# Side-chain changes in an antibody Fv designed against RsfS

The starting design was an antibody Fv modelled against the bacterial ribosomal silencing factor RsfS.

Target sequence: MTEKLKLIKELLENKKGEDIVVLDVSEFTNIADYFVIATANSSVHAKALADYLTQELKKHGIEPDHIEGLENAHWILIDYLDTIVHIFQKEWREYYDLEWLYGGARRVEV

Starting design: VH: QVQLVQSGAEVKKPGASVKVSCKAFGYISRIALIHWVRQAPGQGLEWVGWILLFDSPLNYAQKFQGRVTMTRDTSISTAYMELSRLRSDDTAVYYCARDTLDRGALGIWGQGTMVTVSS VL: DIQMTQSPSSVSASVGDRVTIACRASESVRVFLNWYQQRPGKAPQLLIYAADDLESGVPSRFSGSGSGTDFTLTINSLQPEDFATYYCQQSEGGRFTFGGGTKLEIK

Folding the sequences together gives this model.
């Protein structure tokens, strides 16, 4: 688990994902154990992050169950079952505010 | 394609409660916001609140605090809205609607449930 | 809660006309302003989200504009199916509010 989270964070950093946060949501929801949340500066950047992340994780045998939000890329959700990766444009990250919604969740240092 | 199907029309007396269901069919994101919106006859749309379909967080409009309870049954992908201490001015069509991921908007609506409160 | 003021409350127009509907928020909603169409006896349908983005399948004669507090829905070259009620709705701040609606009637 920690190795998967480290890899996801590093890949997002490599392509200039901003404000990357890892939340342990396992005590707050049954839908996943971790959220990884990052900010992109545009639709093009958000799509590039998602594409790079999914292509590189595939080399490690890790494929998403599901991807949503690619059309407008305001919020791209990549479902890796126990981990959900959220790539937001800034205004949409502030709008949905998953960090507030799960505000009791522990931030994980990876 | 996501579809929302609501329970049938209800006739209630003042002081009673009503519970409306909203069942989701098709694929739904694991972060799925189901909103409730009502419309009194000849009137506009009024937001009641939202609930996450597969999780606990929820939010109610201030007007309905203390009278509305939103719940869900994740095993059958169903959201519920219960409104208590009904008054005649609660007569309305009650809609459920799905917040479409990536839009911040209500892109998918149920067919509506007419709730009539009369003495 | 953010109050939405929608004007006019009704408008009479002919097929082929251009119609504008205004929506004003009591405080900034940034771009989180949506427009819905509702035909009699039907559920509302999303037309425009994020102030100016057209929902899939919506004809290009519909357009939205604005940011902050002042928003406009424009319908160019009205068609018979466009006679309906239109609502704006803000989604800023987690508690939604709707405008009072604009009923568009055939002249």
């Amino acid at each position: 688990m920690t190795e998967k989270l480290k890899l996801i964070k590093e890949l997002l950093e490599n392509k200039k994902g901003e404000d990357i946060v890892v939340l342990d949501v396992s005590e707050f929801t049954n839908i996943a154990d971790y959220f990884v949340i990052a900010t992109a500066n545009s639709s093009v950047h958000a799509k590039a992050l998602a594409d790079y992340l999914t292509q590189e994780l595939k080399k490690h045998g890790i494929e998403p169950d599901h991807i949503e939000g690619l059309e407008n890329a305001h919020w791209i959700l990549i479902d890796y079952l126990d981990t959900i990766v959220h790539i937001f444009q800034k205004e949409w990250r502030e709008y949905y505010d998953l960090e507030w919604l799960y505000g009791g969740a522990r931030r994980v240092e990876v | 394609q996501v579809q929302l199907v609501q329970s049938g029309a209800e006739v209630k007396k003042p002081g009673a409660s009503v519970k409306v269901s909203c069942k989701a069919f098709g694929y739904i994101s694991r972060i799925a916001l189901i909103h409730w919106v009502r419309q009194a006859p000849g009137q506009g749309l009024e937001w009641v609140g939202w609930i996450l379909l597969f999780d606990s967080p929820l939010n109610y409009a201030q007007k309905f605090q203390g009278r509305v309870t939103m719940t869900r049954d994740t095993s059958i992908s169903t959201a519920y809205m219960e409104l208590s201490r009904l008054r005649s001015d609660d007569t309305a069509v009650y809609y459920c609607a799905r917040d479409t991921l990536d839009r911040g908007a209500l892109g998918i609506w149920g067919q509506g449930t007419m709730v009539t409160v009369s003495s | 809660d953010i109050q939405m003021t929608q004007s006019p409350s009704s408008v009479s127009a002919s097929v082929g006309d251009r119609v504008t509907i205004a929506c004003r928020a009591s405080e900034s909603v940034r771009v989180f302003l949506n427009w819905y169409q509702q035909r009699p006896g039907k559920a509302p349908q999303l037309l425009i989200y994020a102030a100016d983005d057209l929902e899939s399948g919506v004809p290009s004669r519909f357009s939205g504009s604005g940011s902050g507090t002042d928003f406009t829905l424009t319908i160019n070259s009205l068609q018979p199916e466009d006679f309906a009620t239109y609502y704006c709705q803000q989604s800023e701040g987690g508690r939604f509010t709707f405008g009072g609606g604009t009923k568009l009637e055939i002249k």

Binder residues are labelled heavy or light and numbered sequentially along each chain, not by an antibody scheme. All structures and effects on binding were computed, not measured, and each outcome reflects a prediction model's assessment of the interface.

CDR-H1 lay across the target's strands, with heavy Arg30 forming a salt bridge to target Asp79 and heavy Ile31 against target Trp75. CDR-H3 met the target loop around Asn72, and CDR-H2 reached target Thr29, Leu101 and Tyr102. The light chain covered a helical stretch, where light Phe32 rested on target Glu91, Trp92 and Tyr95. Each round was compared with the working design, the best variant up to that point.

## Round 1: heavy Asp99 to Leu

Heavy Asp99, in CDR-H3, only grazed target Tyr96. Changing it to Leu made predicted binding much stronger, and the change entered the working design. The leucine packed against Tyr96, probably because a hydrocarbon side chain suits an aromatic ring better than a carboxylate that must shed water. Elsewhere, heavy Asp102 gained a hydrogen bond to target Asn72, while heavy Ile31 and Leu101 lost some packing.

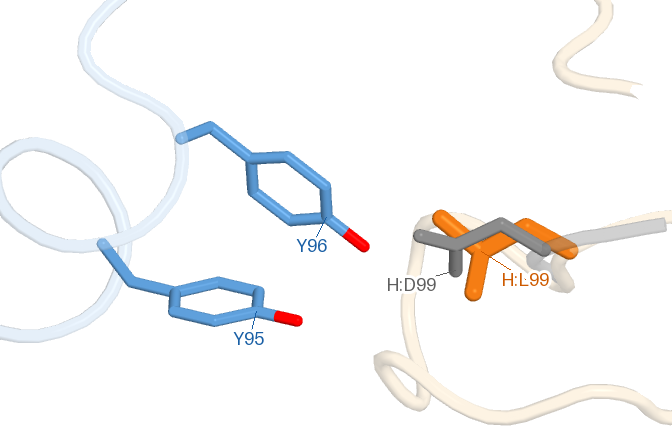
Heavy Asp99 to Leu beside target Tyr95 and Tyr96, with the old side chain gray, the new one orange and target residues blue. Throughout, dashed lines are the polar contacts of just the one model drawn; the description keeps to bonds found in a majority of the models.

## Round 2: heavy Ile31 to Val

In CDR-H1, heavy Ile31 rested on the target strand residues Trp75 and Leu77. With Val, predicted binding was weaker, so Ile stayed. Valine touched the same residues, leaving no clear explanation in the contacts; being a carbon smaller, it may have filled the space less well.

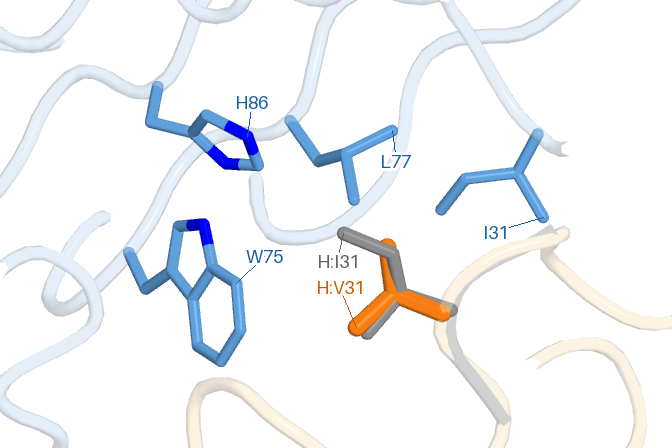
Heavy Ile31 to Val among target Ile31, Trp75, Leu77 and His86.

## Round 3: heavy Leu101 to His

Heavy Leu101 in CDR-H3 lay against target Trp75 and hydrogen-bonded through its backbone to target Tyr96. Histidine left predicted binding far weaker and was dropped. The variant could not be placed reliably on the target, so its contacts were unknown. A polar ring may have been a poor substitute for leucine beside the tryptophan.

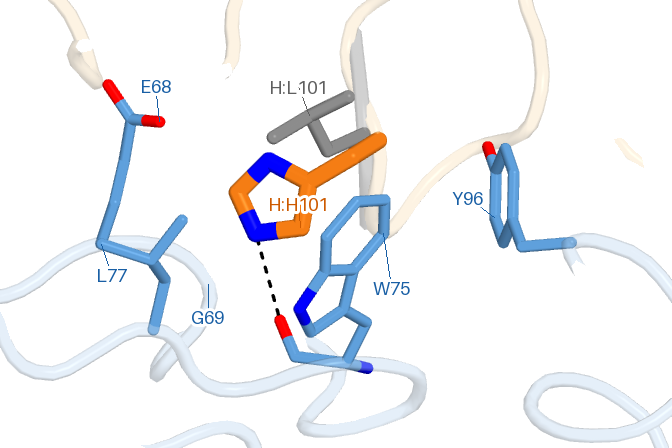
Heavy Leu101 to His near target Glu68, Trp75, Leu77 and Tyr96.

## Round 4: heavy Thr100 to Ile and light Gly94 to Leu

Heavy Thr100 in CDR-H3 brushed target Tyr96, while light Gly94 in CDR-L3 had no consistent contact with the target. Together, the changes strengthened predicted binding, and both were kept. Heavy Ile100 still only brushed Tyr96, but light Leu94 packed against target Tyr95 and Tyr96. Covering those rings was a plausible source of the gain, although neither change was tested alone.

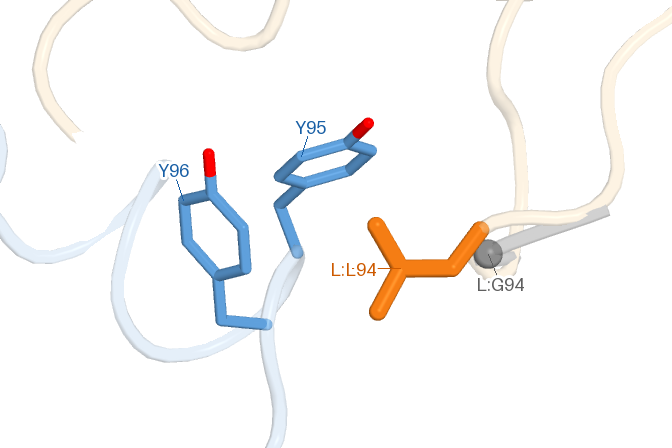
Light Gly94 to Leu beside target Tyr95 and Tyr96.

## Round 5: heavy Ile31 to Glu

Heavy Ile31, still on target Trp75 and Leu77, was changed to Glu. Predicted binding weakened sharply, and Ile was retained. The glutamate lay against target Leu77, Asp79 and Ile84 and no longer packed on Trp75. Repulsion from Asp79 in largely nonpolar surroundings probably contributed. Heavy Arg30, heavy Asp102 and light Tyr49 also gave up contacts.

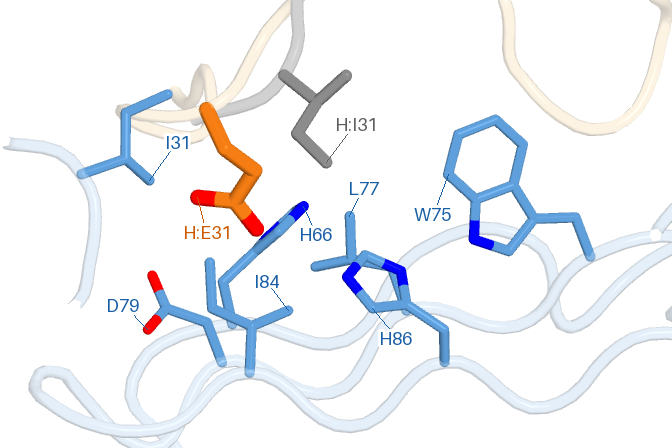
Heavy Ile31 to Glu near target Trp75, Leu77, Asp79 and Ile84.

## Round 6: heavy Pro57 to Ala

Heavy Pro57 in CDR-H2 sat against target Leu101. Alanine made little difference to predicted binding and was not adopted. It scarcely reached that leucine, which suggested that the proline's packing contributed little.

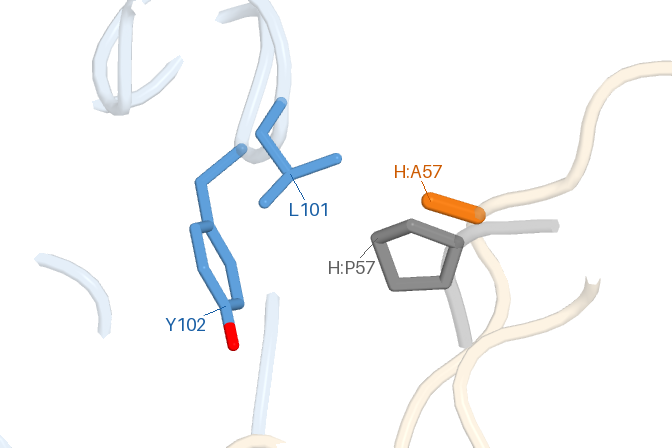
Heavy Pro57 to Ala beside target Leu101 and Tyr102.

## Round 7: light Glu92 to His

Light Glu92 in CDR-L3 made glancing contact with target Tyr95. Predicted binding was about the same with His, and the working design kept Glu. The histidine's contact was equally faint, so the charge here appeared unimportant.

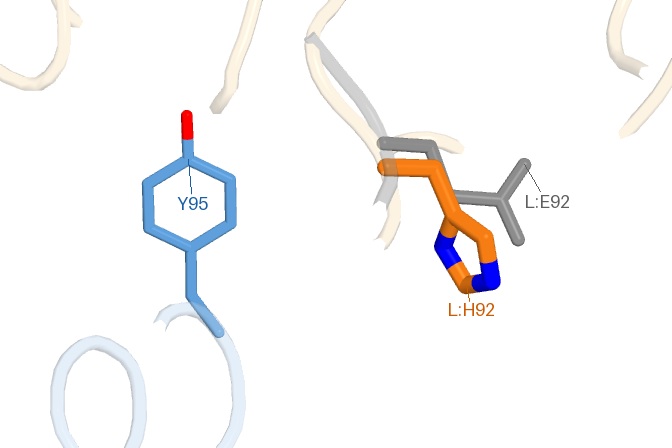
Light Glu92 to His near target Tyr95.

## Round 8: light Arg30 to Ser

Light Arg30 in CDR-L1 lay along target Glu91 and formed a salt bridge with target Glu94. On changing it to Ser, predicted binding held steady, and Arg remained. The serine hydrogen-bonded to Glu91 and the bridge was gone. Either the new bond compensated or the bridge was worth little, as is common where water competes for the charges.

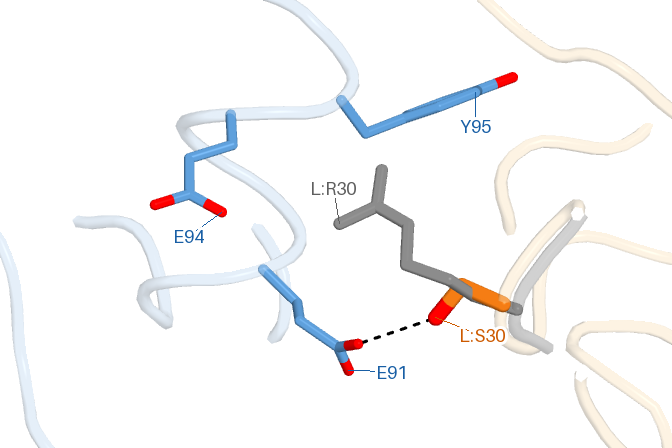
Light Arg30 to Ser near target Glu91, Glu94 and Tyr95.

## Round 9: heavy Asp102 to Ser

Heavy Asp102 in CDR-H3 nestled against target Gly69 and Asn72. It hydrogen-bonded to the target backbone from Asn72 through Trp75 and to the Asn72 side chain. Serine gave much weaker predicted binding and was set aside. Only bonds from its own backbone to target Asn72 and His74 were present, and light Tyr49 lost its packing on Asn72. A short hydroxyl probably could not replace a carboxylate, which can accept bonds from several backbone amides at once.

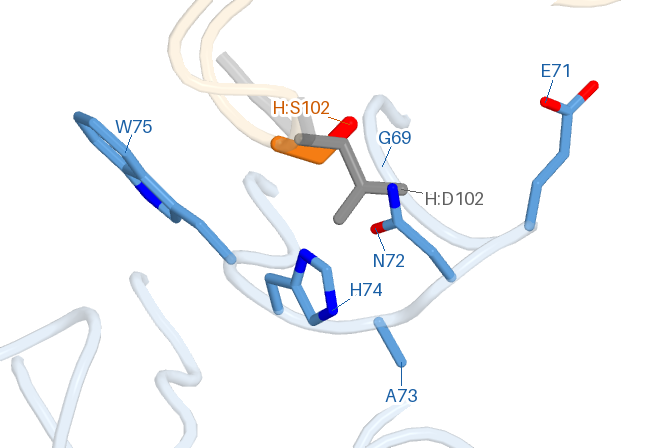
Heavy Asp102 to Ser beside target Gly69 and Glu71 through Trp75.

## Round 10: heavy Asp102 to Tyr

The same heavy Asp102, bonded to the backbone of the target loop, was next changed to Tyr. Predicted binding was far weaker, and Asp stayed. No dependable binding arrangement emerged, so it could only be inferred that the bulky ring fitted the loop poorly.

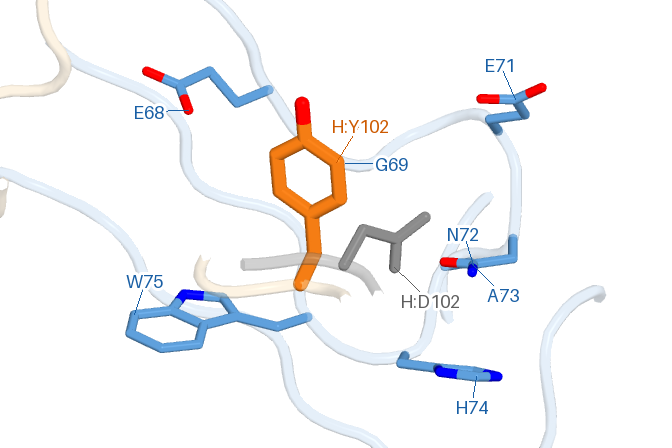
Heavy Asp102 to Tyr near target Glu68, Gly69 and Glu71 through Trp75.

## Round 11: light Gly93 to Ala

Light Gly93 in CDR-L3 was just within reach of target Tyr95. Alanine left predicted binding essentially unchanged and was not carried forward. Its contact stayed marginal, so the added methyl group apparently found little to pack against.

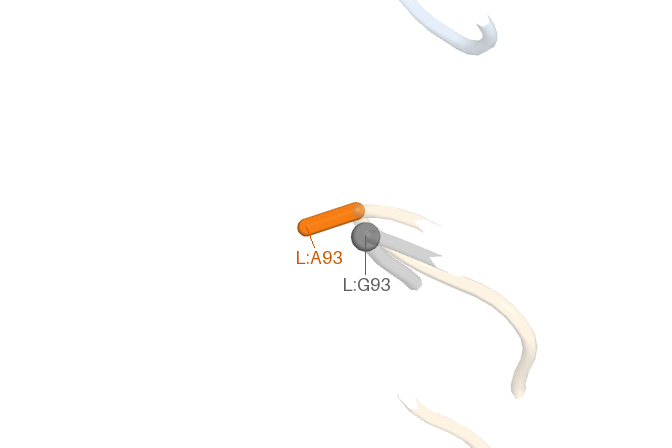
Light Gly93 to Ala, with no target residue near enough to be drawn.

## Round 12: light Arg30 to His

Histidine replaced light Arg30, which touched target Glu91 and paired with target Glu94. Predicted binding was comparable, so the working design stood. The histidine only skimmed Glu91 and formed no salt bridge. Taken with the serine result, this suggested that the bridge was dispensable.

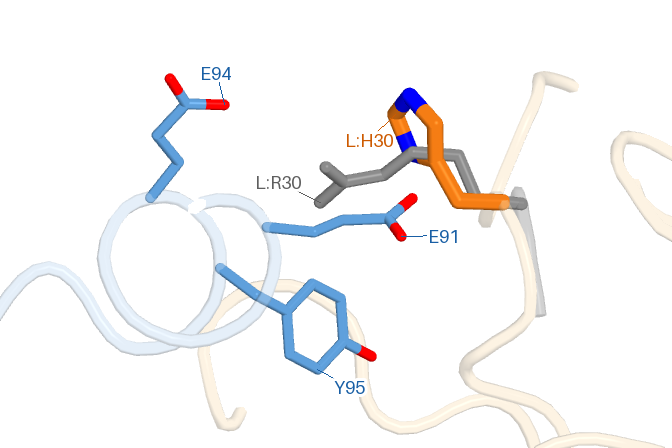
Light Arg30 to His near target Glu91, Glu94 and Tyr95.

## Round 13: heavy Asp102 to Trp

Heavy Asp102, with its bonds to target Asn72 through Trp75, was changed to Trp. The result was much weaker predicted binding, and the change was discarded. Tryptophan packed against target Glu68, Gly69 and Asn72 and bonded through its backbone to Asn72 and His74. The side-chain hydrogen bonds were gone, however, as was the packing of light Tyr49 on Asn72. Added bulk seemingly could not make up for the carboxylate's network.

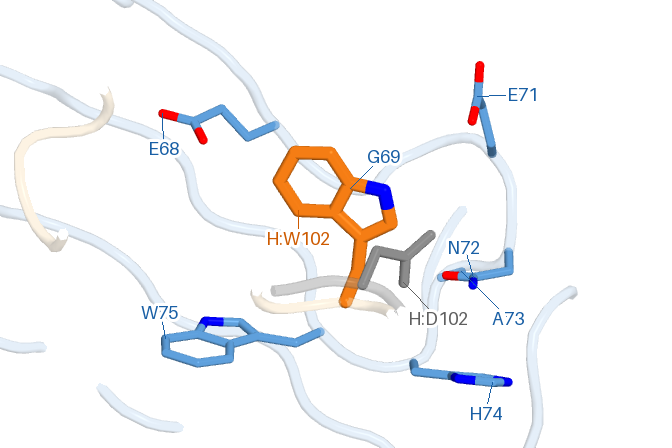
Heavy Asp102 to Trp near target Glu68, Gly69 and Glu71 through Trp75.

## Round 14: heavy Leu33 to Tyr

Heavy Leu33 in CDR-H1 made no lasting contact with the target. Predicted binding became stronger with Tyr, which joined the working design. The new ring packed against target Tyr96, so the longer, aromatic side chain probably closed a gap that leucine could not span.

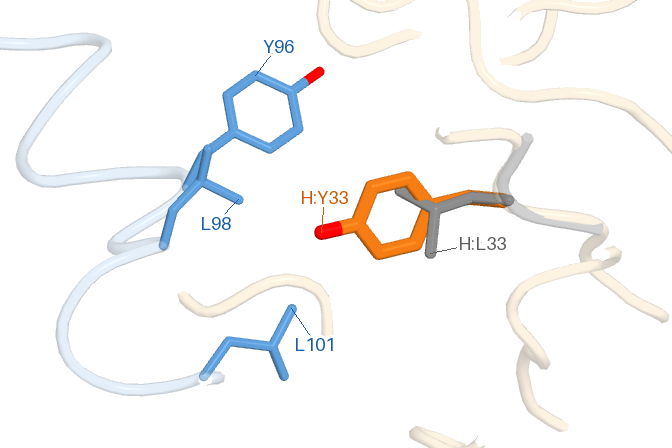
Heavy Leu33 to Tyr near target Tyr96, Leu98 and Leu101.

## Round 15: heavy Ile31 to Met

Heavy Ile31 now touched target Ile31 as well as Trp75 and Leu77. Methionine gave similar predicted binding, and Ile was kept. The methionine held on to Trp75 and Leu77 but not target Ile31. Heavy Arg30 gained packing on target Ile84 and heavy Tyr33 on target Trp75, while light Tyr49 lost its packing on target Asn72. The site appeared to accept different nonpolar shapes, given enough size.

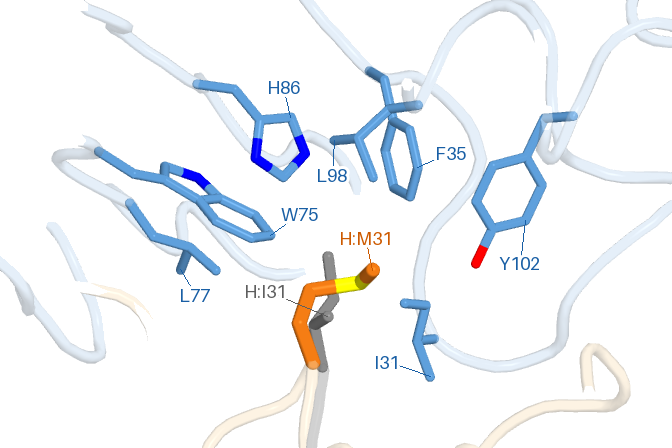
Heavy Ile31 to Met among target Ile31, Phe35, Trp75 and Leu77.

## Round 16: heavy Gly104 to Asp and light Gly93 to Gln

Heavy Gly104 in CDR-H3 lightly touched target Trp92, Tyr95 and Tyr96, and light Gly93 grazed Tyr95. The pair of changes weakened predicted binding, so both glycines stayed. Heavy Asp104 packed against Trp92 and Tyr95 and hydrogen-bonded to Tyr95, while light Gln93 remained peripheral. Heavy Tyr33 lost its packing on Tyr96. That loss, or a charge placed among aromatic rings, may have been responsible, but the two changes were not separated.

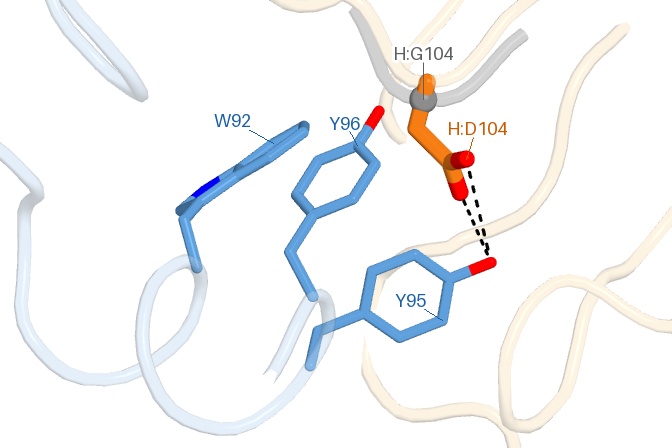
Heavy Gly104 to Asp beside target Trp92, Tyr95 and Tyr96.

## Round 17: light Val31 to His

Light Val31 in CDR-L1 hardly reached target Glu91. Histidine had no appreciable effect on predicted binding, and Val remained. The contact was just as slight afterwards, consistent with a position at the rim of the interface.

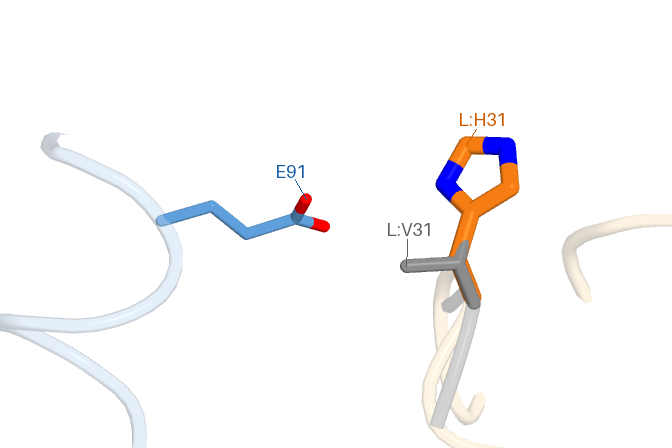
Light Val31 to His near target Glu91.

## Round 18: heavy Leu99 to Glu

Heavy Leu99, packed against target Tyr96, was changed to Glu. This variant was predicted to bind more weakly, and Leu was retained. Glutamate kept the packing and even added a hydrogen bond to Tyr96. Since Asp had also fared worse than Leu, the likely cost was partly burying a negative charge.

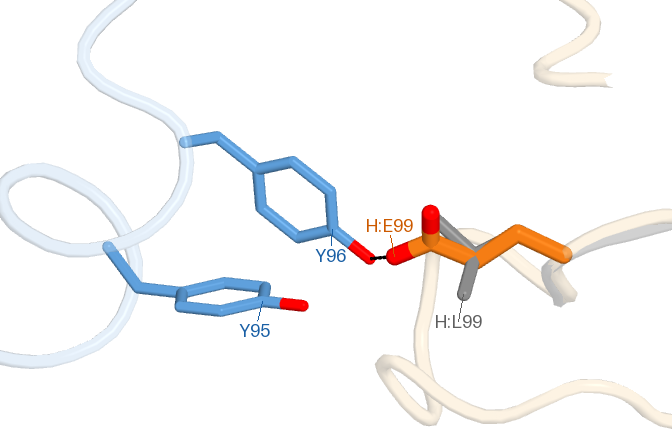
Heavy Leu99 to Glu beside target Tyr95 and Tyr96.

## The changes carried forward

The best design was the one from round 14, combining heavy Leu33 to Tyr, heavy Asp99 to Leu, heavy Thr100 to Ile and light Gly94 to Leu. Its predicted binding was much stronger than that of the start, and its interface was modelled with confidence.

Final design: VH: QVQLVQSGAEVKKPGASVKVSCKAFGYISRIAYIHWVRQAPGQGLEWVGWILLFDSPLNYAQKFQGRVTMTRDTSISTAYMELSRLRSDDTAVYYCARLILDRGALGIWGQGTMVTVSS VL: DIQMTQSPSSVSASVGDRVTIACRASESVRVFLNWYQQRPGKAPQLLIYAADDLESGVPSRFSGSGSGTDFTLTINSLQPEDFATYYCQQSEGLRFTFGGGTKLEIK

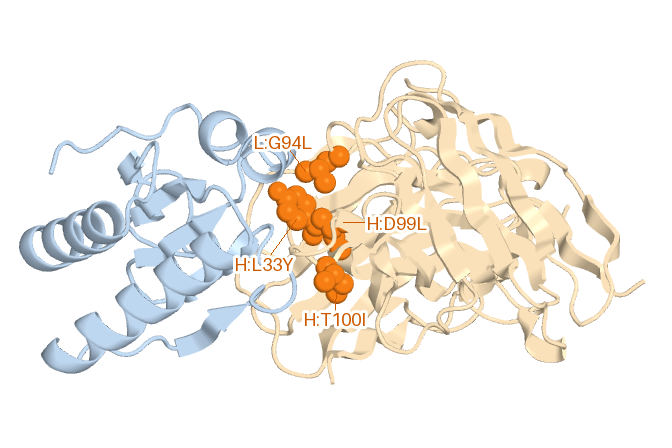
The final complex, with the target pale blue, the binder pale orange and side chains that differ from the start as orange spheres.

## What the predictions favored against RsfS

The predictions favored nonpolar or aromatic side chains around target Tyr95 and Tyr96. Heavy Leu99 and heavy Tyr33 each helped as single changes, while light Leu94 and heavy Ile100 were supported only as a pair. Around target Trp75, they favored Leu over His at heavy 101 and a hydrophobic residue larger than Val, either Ile or Met, at heavy 31. The target backbone from Asn72 through Trp75 called for Asp at heavy 102, where Ser, Tyr and Trp all fell far short.

Heavy 57 and light 30, 31, 92 and 93 tolerated the single changes tried but offered no gain. Contacts such as those of heavy Arg30 and light Phe32 persisted, though their worth went untested. The predictions argued against acidic residues at heavy 31 and 99 and, less certainly, at heavy 104. Overall, they favored keeping the carboxylate that the target's backbone could hydrogen-bond, and covering the neighbouring aromatic surface with uncharged side chains long enough to reach it.